# Nanobody edits against an archaeal nucleotide pyrophosphohydrolase

The target was a nucleotide pyrophosphohydrolase from a Candidatus Pacearchaeota archaeon.

Target sequence: MDEMKIEEAQDKVDDLINHYGGYWEPLSMLARLVEEVGELSRAMNIKHGGKKAKFEGDGRDVEKELSDIIFTILAIANKEGIDLGKEFEEKILLDYEKCKGVYDNDEKKIKCTNEEF

Starting nanobody, numbered sequentially along the chain: QVQLVESGGGLVQAGGSLRLSCAASGLPFRANPLGWFRQAPGKEREFVAAITRSGSTKYADSVKGRFTISRDNSKNTQYLQMNSLKPEDTAVYYCAAQEGAGPLTPENFVYWGQGTQVTVSS

Folding the sequences together gives this model.
Amino acid sequence: MDEMKIEEAQDKVDDLINHYGGYWEPLSMLARLVEEVGELSRAMNIKHGGKKAKFEGDGRDVEKELSDIIFTILAIANKEGIDLGKEFEEKILLDYEKCKGVYDNDEKKIKCTNEEF
Amino acid sequence: QVQLVESGGGLVQAGGSLRLSCAASGLPFRANPLGWFRQAPGKEREFVAAITRSGSTKYADSVKGRFTISRDNSKNTQYLQMNSLKPEDTAVYYCAAQEGAGPLTPENFVYWGQGTQVTVSS
């Protein structure tokens, strides 16, 4: 099975959406994204013991919820005319530069020049 | 800024073929639907062909089966292959692009080239 690049994922999402009647309005897609994040939150809470399932099969797999979120992000990028693969590559490169060579011997870790994760 | 530059126009005999090219800069080329329009003297600009980022196409009825739109994302270039040309295909041809995905309708195309003349003699 071939790995999918982000640009190819954007193409596949565009093809699927065009096949089924086209894109929703931008704010409607944003609302759907927020809903999907809530569904992920529920799935994570059930999986990791913070919330009990109401019944067997209650809640979707974390994998499926993440896939739904990615799909919606790709659809939004398509609607906004954004090449997300290029944008994400630039983000990764910039984040490496923020942290490049900044090592704190006292804390034994790399310190970024901006906010960290 | 966004620039679209057409090339490949010229004079051709009826029944002949031409391939138009449109090189783009200043926009995320792969991200946007692309299209071709034309304007004959004394007439309104009309839709010719369009292609989505995923490669799905739409054609005006007058050119279906004779014209083929394509895109080469690695070269930031779109093409219009025009076969079986007729004198009524004589026009200035414009390449165009949308800003983001949406219906392939004329009102959604916001970036335009300056045009290239195609003349089909009988």
């Amino acid at each position: 099975m071939d790995e999918m690049k982000i640009e190819e994922a954007q193409d596949k999402v565009d093809d699927l959406i065009n096949h089924y009647g086209g894109y929703w309005e931008p704010l409607s897609m944003l609302a759907r994204l927020v809903e999907e994040v809530g569904e992920l939150s529920r799935a994570m809470n059930i999986k990791h013991g913070g919330k009990k399932a109401k019944f067997e099969g209650d809640g979707r797999d974390v994998e499926k919820e993440l896939s739904d979120i990615i799909f919606t992000i790709l659809a939004i990028a398509n609607k906004e005319g954004i090449d997300l693969g290029k944008e994400f590559e630039e983000k990764i490169l910039l984040d490496y530069e923020k942290c490049k060579g900044v090592y704190d011997n006292d804390e034994k870790k790399i310190k970024c020049t901006n906010e960290e994760f | 800024q966004v620039q679209l530059v057409e090339s490949g126009g010229g004079l051709v005999q009826a029944g002949g073929s031409l391939r138009l090219s449109c090189a783009a800069s200043g926009l995320p080329f792969r991200a946007n639907p692309l299209g071709w329009f034309r304007q004959a003297p004394g007439k309104e600009r009309e839709f010719v062909a369009a292609i989505t980022r995923s490669g799905s196409t739409k054609y005006a009825d007058s050119v279906k089966g004779r014209f083929t739109i394509s895109r080469d994302n690695s070269k930031n270039t779109q093409y219009l292959q025009m076969n079986s040309l007729k004198p009524e295909d004589t026009a200035v041809y414009y390449c165009a692009a949308q800003e983001g995905a949406g219906p392939l309708t004329p009102e959604n195309f916001v970036y335009w080239g300056q045009g290239t003349q195609v003349t089909v003699s009988s």

All structures and binding changes here were predicted by a computational model, and none was measured.

## 1. A31P/R53W/S56Y

A31P/R53W/S56Y was predicted to make the nanobody less potent at binding than the starting design. In CDR2, R53 had formed a salt bridge with target D11, hydrogen-bonded to target N78 and the E7 backbone, and rested against Q10 and D14. A31 in CDR1 had sat against target G81 and I82, while S56 in CDR2 only grazed target D15.

The variant could not be placed reliably on the target. Tryptophan cannot replace arginine's salt bridge, which was a plausible cost, though the edits were not separated.

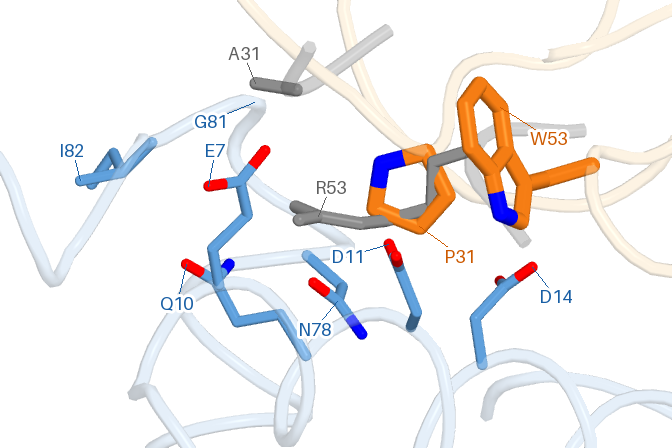
Binder edits R53W and A31P, with old side chains in gray, new ones in orange, and target residues including E7, D11, N78 and G81 in blue. These views use one predicted model apiece and draw its polar contacts as dashes; some don't hold up in repeat predictions, and the text doesn't count them.

## 2. R53T/S54K

Checked in silico, R53T/S54K looked like a major downgrade from the starting design. Beside R53 in CDR2, S54 had nestled among target D11, D14 and D15 and hydrogen-bonded to D14.

No trustworthy pose emerged. Lysine might seem suited to this acidic helix, but the variant gave up both the arginine's reach and the serine's compact hydroxyl. Moving the positive charge along by one position apparently did not compensate.

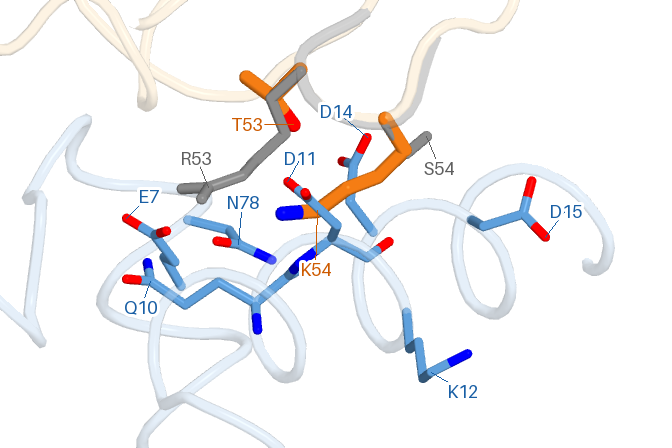
S54K and R53T, with the variant laid onto the earlier design's pose, near target E7, D11, D14, D15 and N78.

## 3. T52S/A101N

For T52S/A101N, the computed verdict was strongly destabilizing for binding, so the starting design remained the running best. T52 in CDR2 had only brushed target D14 and N18. A101 in CDR3 had leaned on target Y23 and shared a backbone hydrogen bond with target N78.

The model found no convincing arrangement for the variant, and the old contacts did not explain so large a loss.

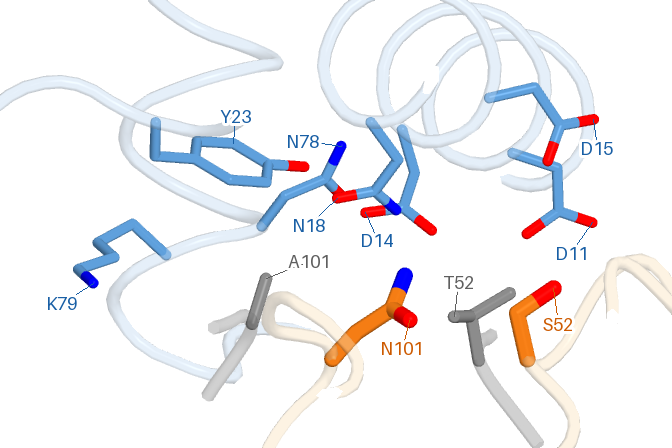
A101N and T52S, shown with target D14, N18, Y23, N78 and K79.

## 4. T52S/S56Y/V110A

The T52S/S56Y/V110A variant was expected to bind more strongly than the running best. S52 now hydrogen-bonded to target D14, and Y56 lay against target N18 and H19, farther along the acidic helix. Position 110 in CDR3 made no lasting contact before or after.

Binder S54 gained hydrogen bonds to target D14 and the D15 backbone, and binder A101 gained a backbone pairing with target K79. In exchange, binder A31 lost target I82, while the binder's R53 hydrogen bond and A101 packing with target N78 disappeared.

The broad tyrosine ring and the new serine bond were plausible contributors. Both edits had already appeared in losing variants, so their companions evidently mattered. All three edits were carried forward.

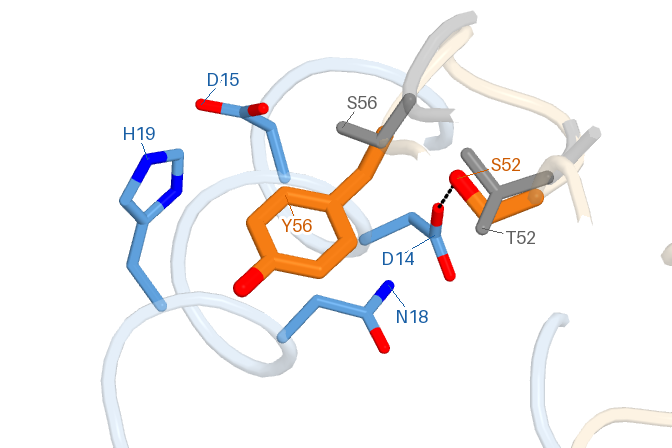
S56Y and T52S beside target D14, D15, N18 and H19.

## 5. A101N/P103T

With A101N/P103T in CDR3, the binder's predicted affinity rose. P103 had made no steady contact, whereas T103 settled against target G22 and hydrogen-bonded to the backbone of target Y23. N101 kept the backbone pairing with target K79 but lost alanine's contacts with Y23 and N78. Binder R53 regained its hydrogen bond to target N78.

Unlike proline, threonine can donate hydrogen bonds, which probably suited this target loop, although its effect was not isolated. Both edits joined the running best.

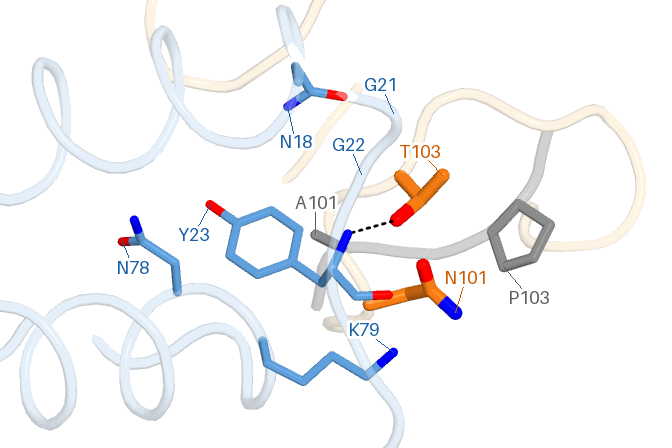
A101N and P103T near target G22, Y23, N78 and K79.

## 6. P28G/Y56R

Versus the running best, P28G/Y56R was modelled as much the weaker binder. P28 in CDR1 had hardly reached target G81, while Y56 had covered target N18 and H19.

The new pose was too uncertain to read. Losing the aromatic ring may have hurt, and replacing rigid proline with glycine may also have loosened CDR1.

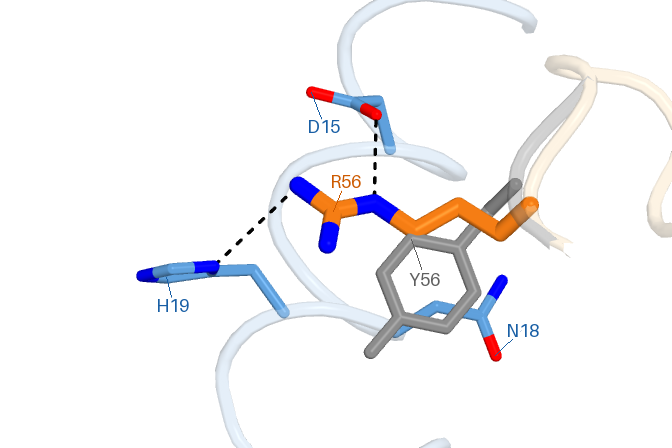
Y56R with target D15, N18 and H19.

## 7. A31G/E99S

A31G/E99S left the binder far less potent than the running best in the prediction. Without its methyl group, position 31 no longer rested on target G81. Position 99 in CDR3 had no persistent contact in either form, and binder N101 picked up packing against target N78.

These small shifts did not account for the size of the drop. A change in loop flexibility or support was one possibility.

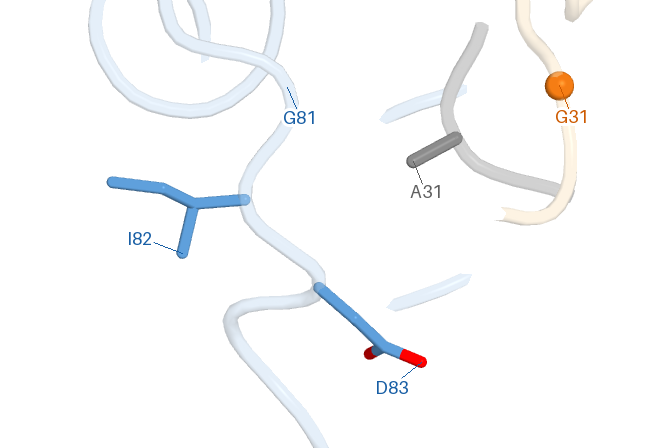
A31G beside target G81, I82 and D83.

## 8. Y56I/G100P

In silico, Y56I/G100P looked like a severe downgrade. It removed the ring that had lain on target N18 and H19, and it replaced a CDR3 glycine that skimmed target K79, E80 and G81.

No dependable complex was obtained. Branched isoleucine may have been a poor substitute for a flat ring, or proline may have ruled out a backbone shape that glycine allowed.

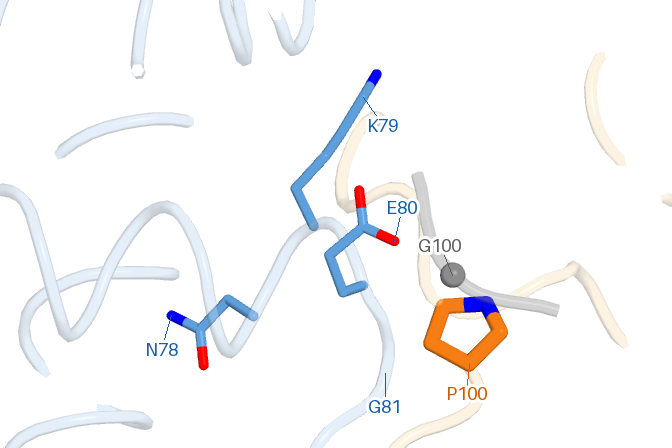
G100P near target N78, K79, E80 and G81.

## 9. R30K/S52K

The modelled verdict on R30K/S52K was heavily destabilizing for binding. R30 in CDR1 had formed salt bridges with target E7 and D11, and S52 had hydrogen-bonded to target D14.

The variant's placement was unresolved, despite its extra positive charge. Lysine lacks arginine's broad, forked head for bridging carboxylates, and at position 52 it may simply have been too long.

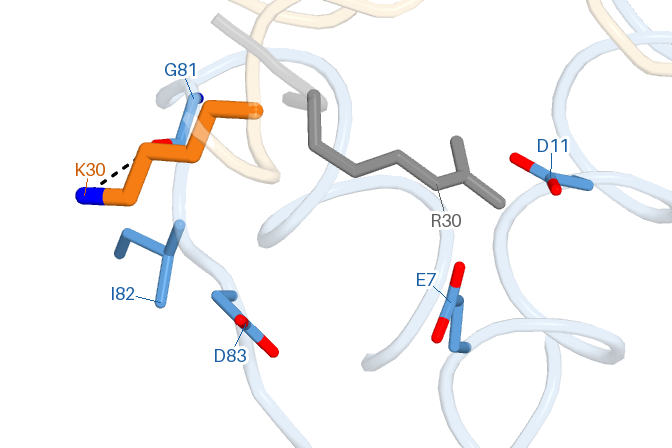
R30K with target E7, D11, G81, I82 and D83.

## 10. P33A/G102N

P33A/G102N was predicted to show stronger binding than the running best. G102 in CDR3 had only skirted target D14, N18 and Y23, whereas N102 rested against target K79. Its neighbour N101 gained hydrogen bonds to target D14 and Y23. Position 33 in CDR1 made no stable contact either way.

Binder R53 traded its hydrogen bond with target N78 for packing, and binder S54 lost its contacts with target D15. The benefit may have been partly indirect, with the loops resettling so that N101's amide found partners. Both edits were carried forward.

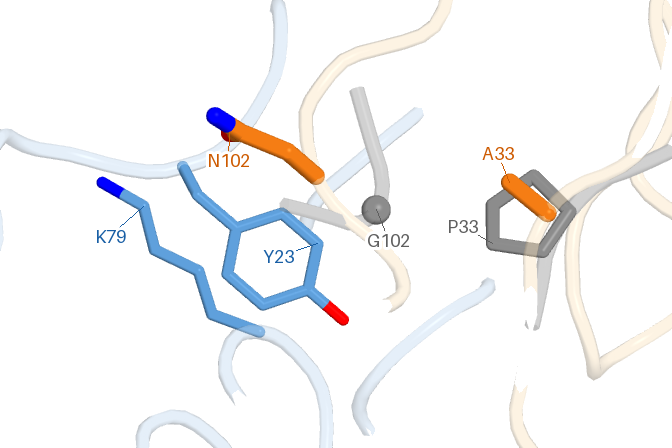
G102N and P33A, shown with target Y23 and K79.

## 11. S52T/N101S

When the binder carried S52T/N101S, its computed affinity fell. T52 preserved the hydrogen bond to target D14. S101 also bonded to D14 and kept a backbone pairing with target N78, but it lost asparagine's hydrogen bond to target Y23 and the backbone pairing with K79.

Binder R53 recovered its bond to target N78, and binder S54 touched target D15 again, without making up the difference. Serine was probably too short to span the partners that asparagine linked.

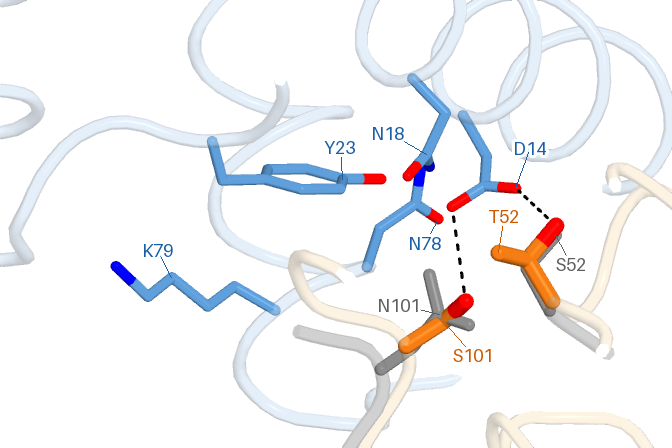
N101S and S52T among target D14, N18, Y23, N78 and K79.

## 12. S52R/G100Y

Against the running best, S52R/G100Y was predicted to be a far weaker binder. S52 had bonded to target D14, and G100 had passed lightly over the target stretch from N78 to G81.

The model could not settle on a pose. Both edits put large side chains where small residues had approached the target, so crowding was a reasonable suspicion.

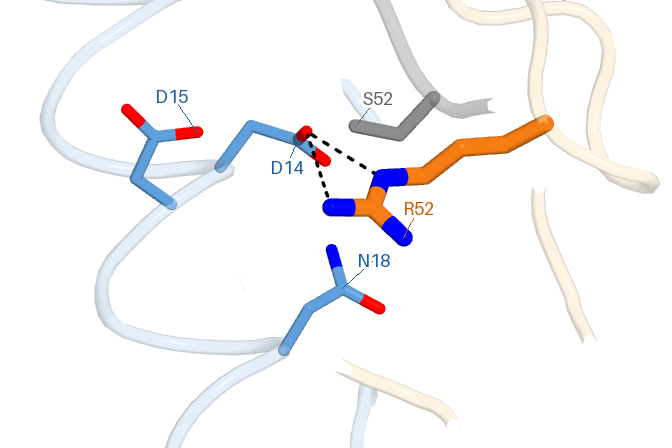
S52R beside target D14, D15 and N18.

## 13. Y56W/G100S

Y56W/G100S was computed to render the binder less potent than the running best. W56 lay against target N18 and H19, as tyrosine had. S100 added a hydrogen bond to the target K79 backbone and touched target E80, but binder N101 lost its own backbone pairing with K79.

The larger ring reached no new partner, and serine's bond may have come at the expense of a more useful one.

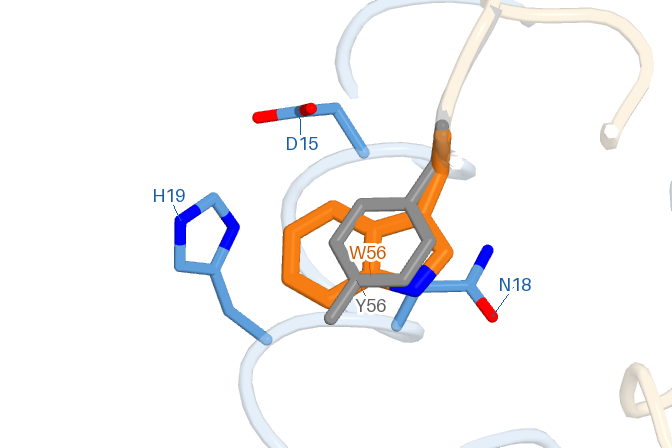
Y56W with target D15, N18 and H19.

## 14. R30S/S52R/R53S

Evaluated in silico, R30S/S52R/R53S looked like a steep downgrade. It removed R30's salt bridges to target E7 and D11, R53's bridge to D11, and the S52 hydroxyl beside target D14.

No reliable binding geometry was found. An arginine at 52 apparently could not stand in for those removed, and it may have added crowding of its own.

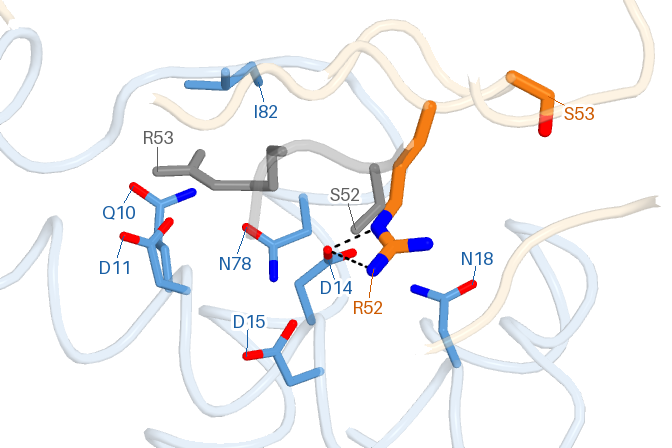
S52R and R53S near target Q10, D11, D14, N18 and N78.

## 15. R53F/G100K

The predicted verdict on R53F/G100K was sharply destabilizing for binding. F53 still lay against target D14 and N78 but lost the Q10 contact and the D11 salt bridge. K100 formed a new salt bridge with target E80.

Elsewhere, binder A31 left target G81, binder S54 lost its backbone bond to target D14, and binder N101 lost its bond to target Y23. The new charge pair seemingly could not repay disruption across all three CDRs.

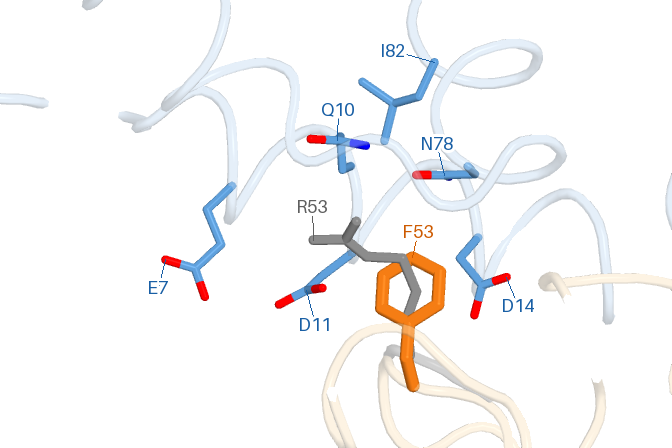
R53F with target Q10, D11, D14 and N78.

## 16. S52R/G100H/N102E

Compared with the running best, S52R/G100H/N102E was expected to be by far the weaker binder. It replaced S52 at target D14, G100 near target N78 to G81, and N102 against target K79.

Glutamate could in principle pair with that lysine, but there was no credible pose to show it. Bulk at 52 and 100 was again a possible cause, leaving the effect of N102E unknown.

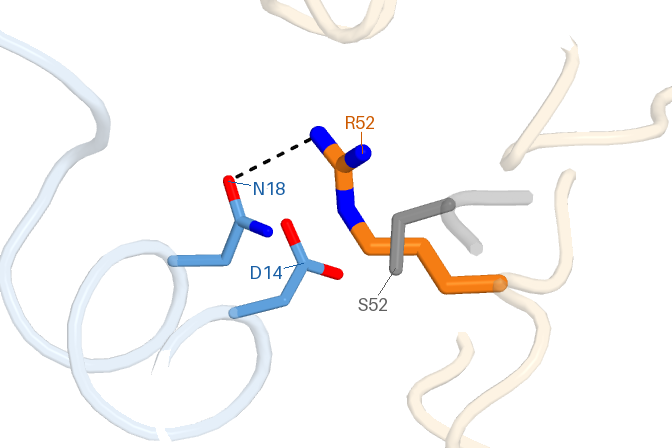
S52R beside target D14 and N18.

## What the predictions favored

The overall best was variant 10, which carried P33A/T52S/S56Y/A101N/G102N/P103T/V110A relative to the start. It was predicted to bind far better than the starting design, with a confidently modelled interface.

Final sequence: QVQLVESGGGLVQAGGSLRLSCAASGLPFRANALGWFRQAPGKEREFVAAISRSGYTKYADSVKGRFTISRDNSKNTQYLQMNSLKPEDTAVYYCAAQEGNNTLTPENFAYWGQGTQVTVSS

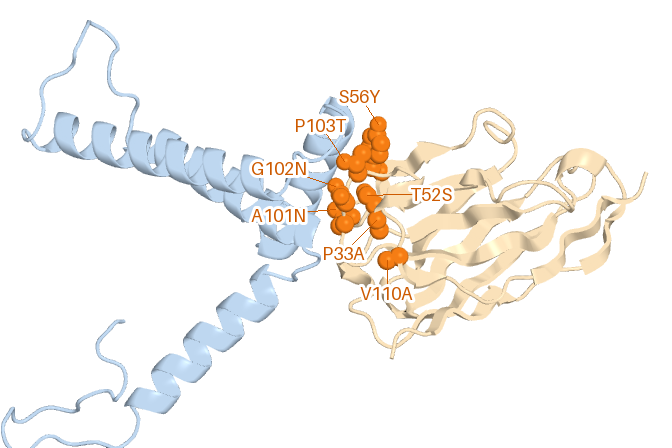
The whole final complex, with the target in pale blue, the binder in pale orange, and side chains that differ from the start as orange spheres.

Along the target's acidic helix, the predictions favored binder arginines at 30, for target E7 and D11, and at 53, for D11. They also favored small serines at 52 and 54 to bond with target D14, and tyrosine at 56 to cover target N18 and H19.

In CDR3, they preferred modest, neutral polar side chains. N101 linked target D14 and Y23 while pairing with the backbone of N78 and K79, N102 rested on target K79, and T103 engaged the target loop at G22 and Y23. In CDR1, A31 supplied a small contact with target G81.

The predictions disfavored variants that replaced either arginine, put long basic side chains at 52 or 54, swapped out Y56 or G100, or introduced glycine at 28 or 31. Because every variant combined edits, these preferences remained inferences. Added positive charge was not enough on this acidic surface, where the model favored keeping the existing salt bridges and surrounding them with close-fitting hydrogen bonds.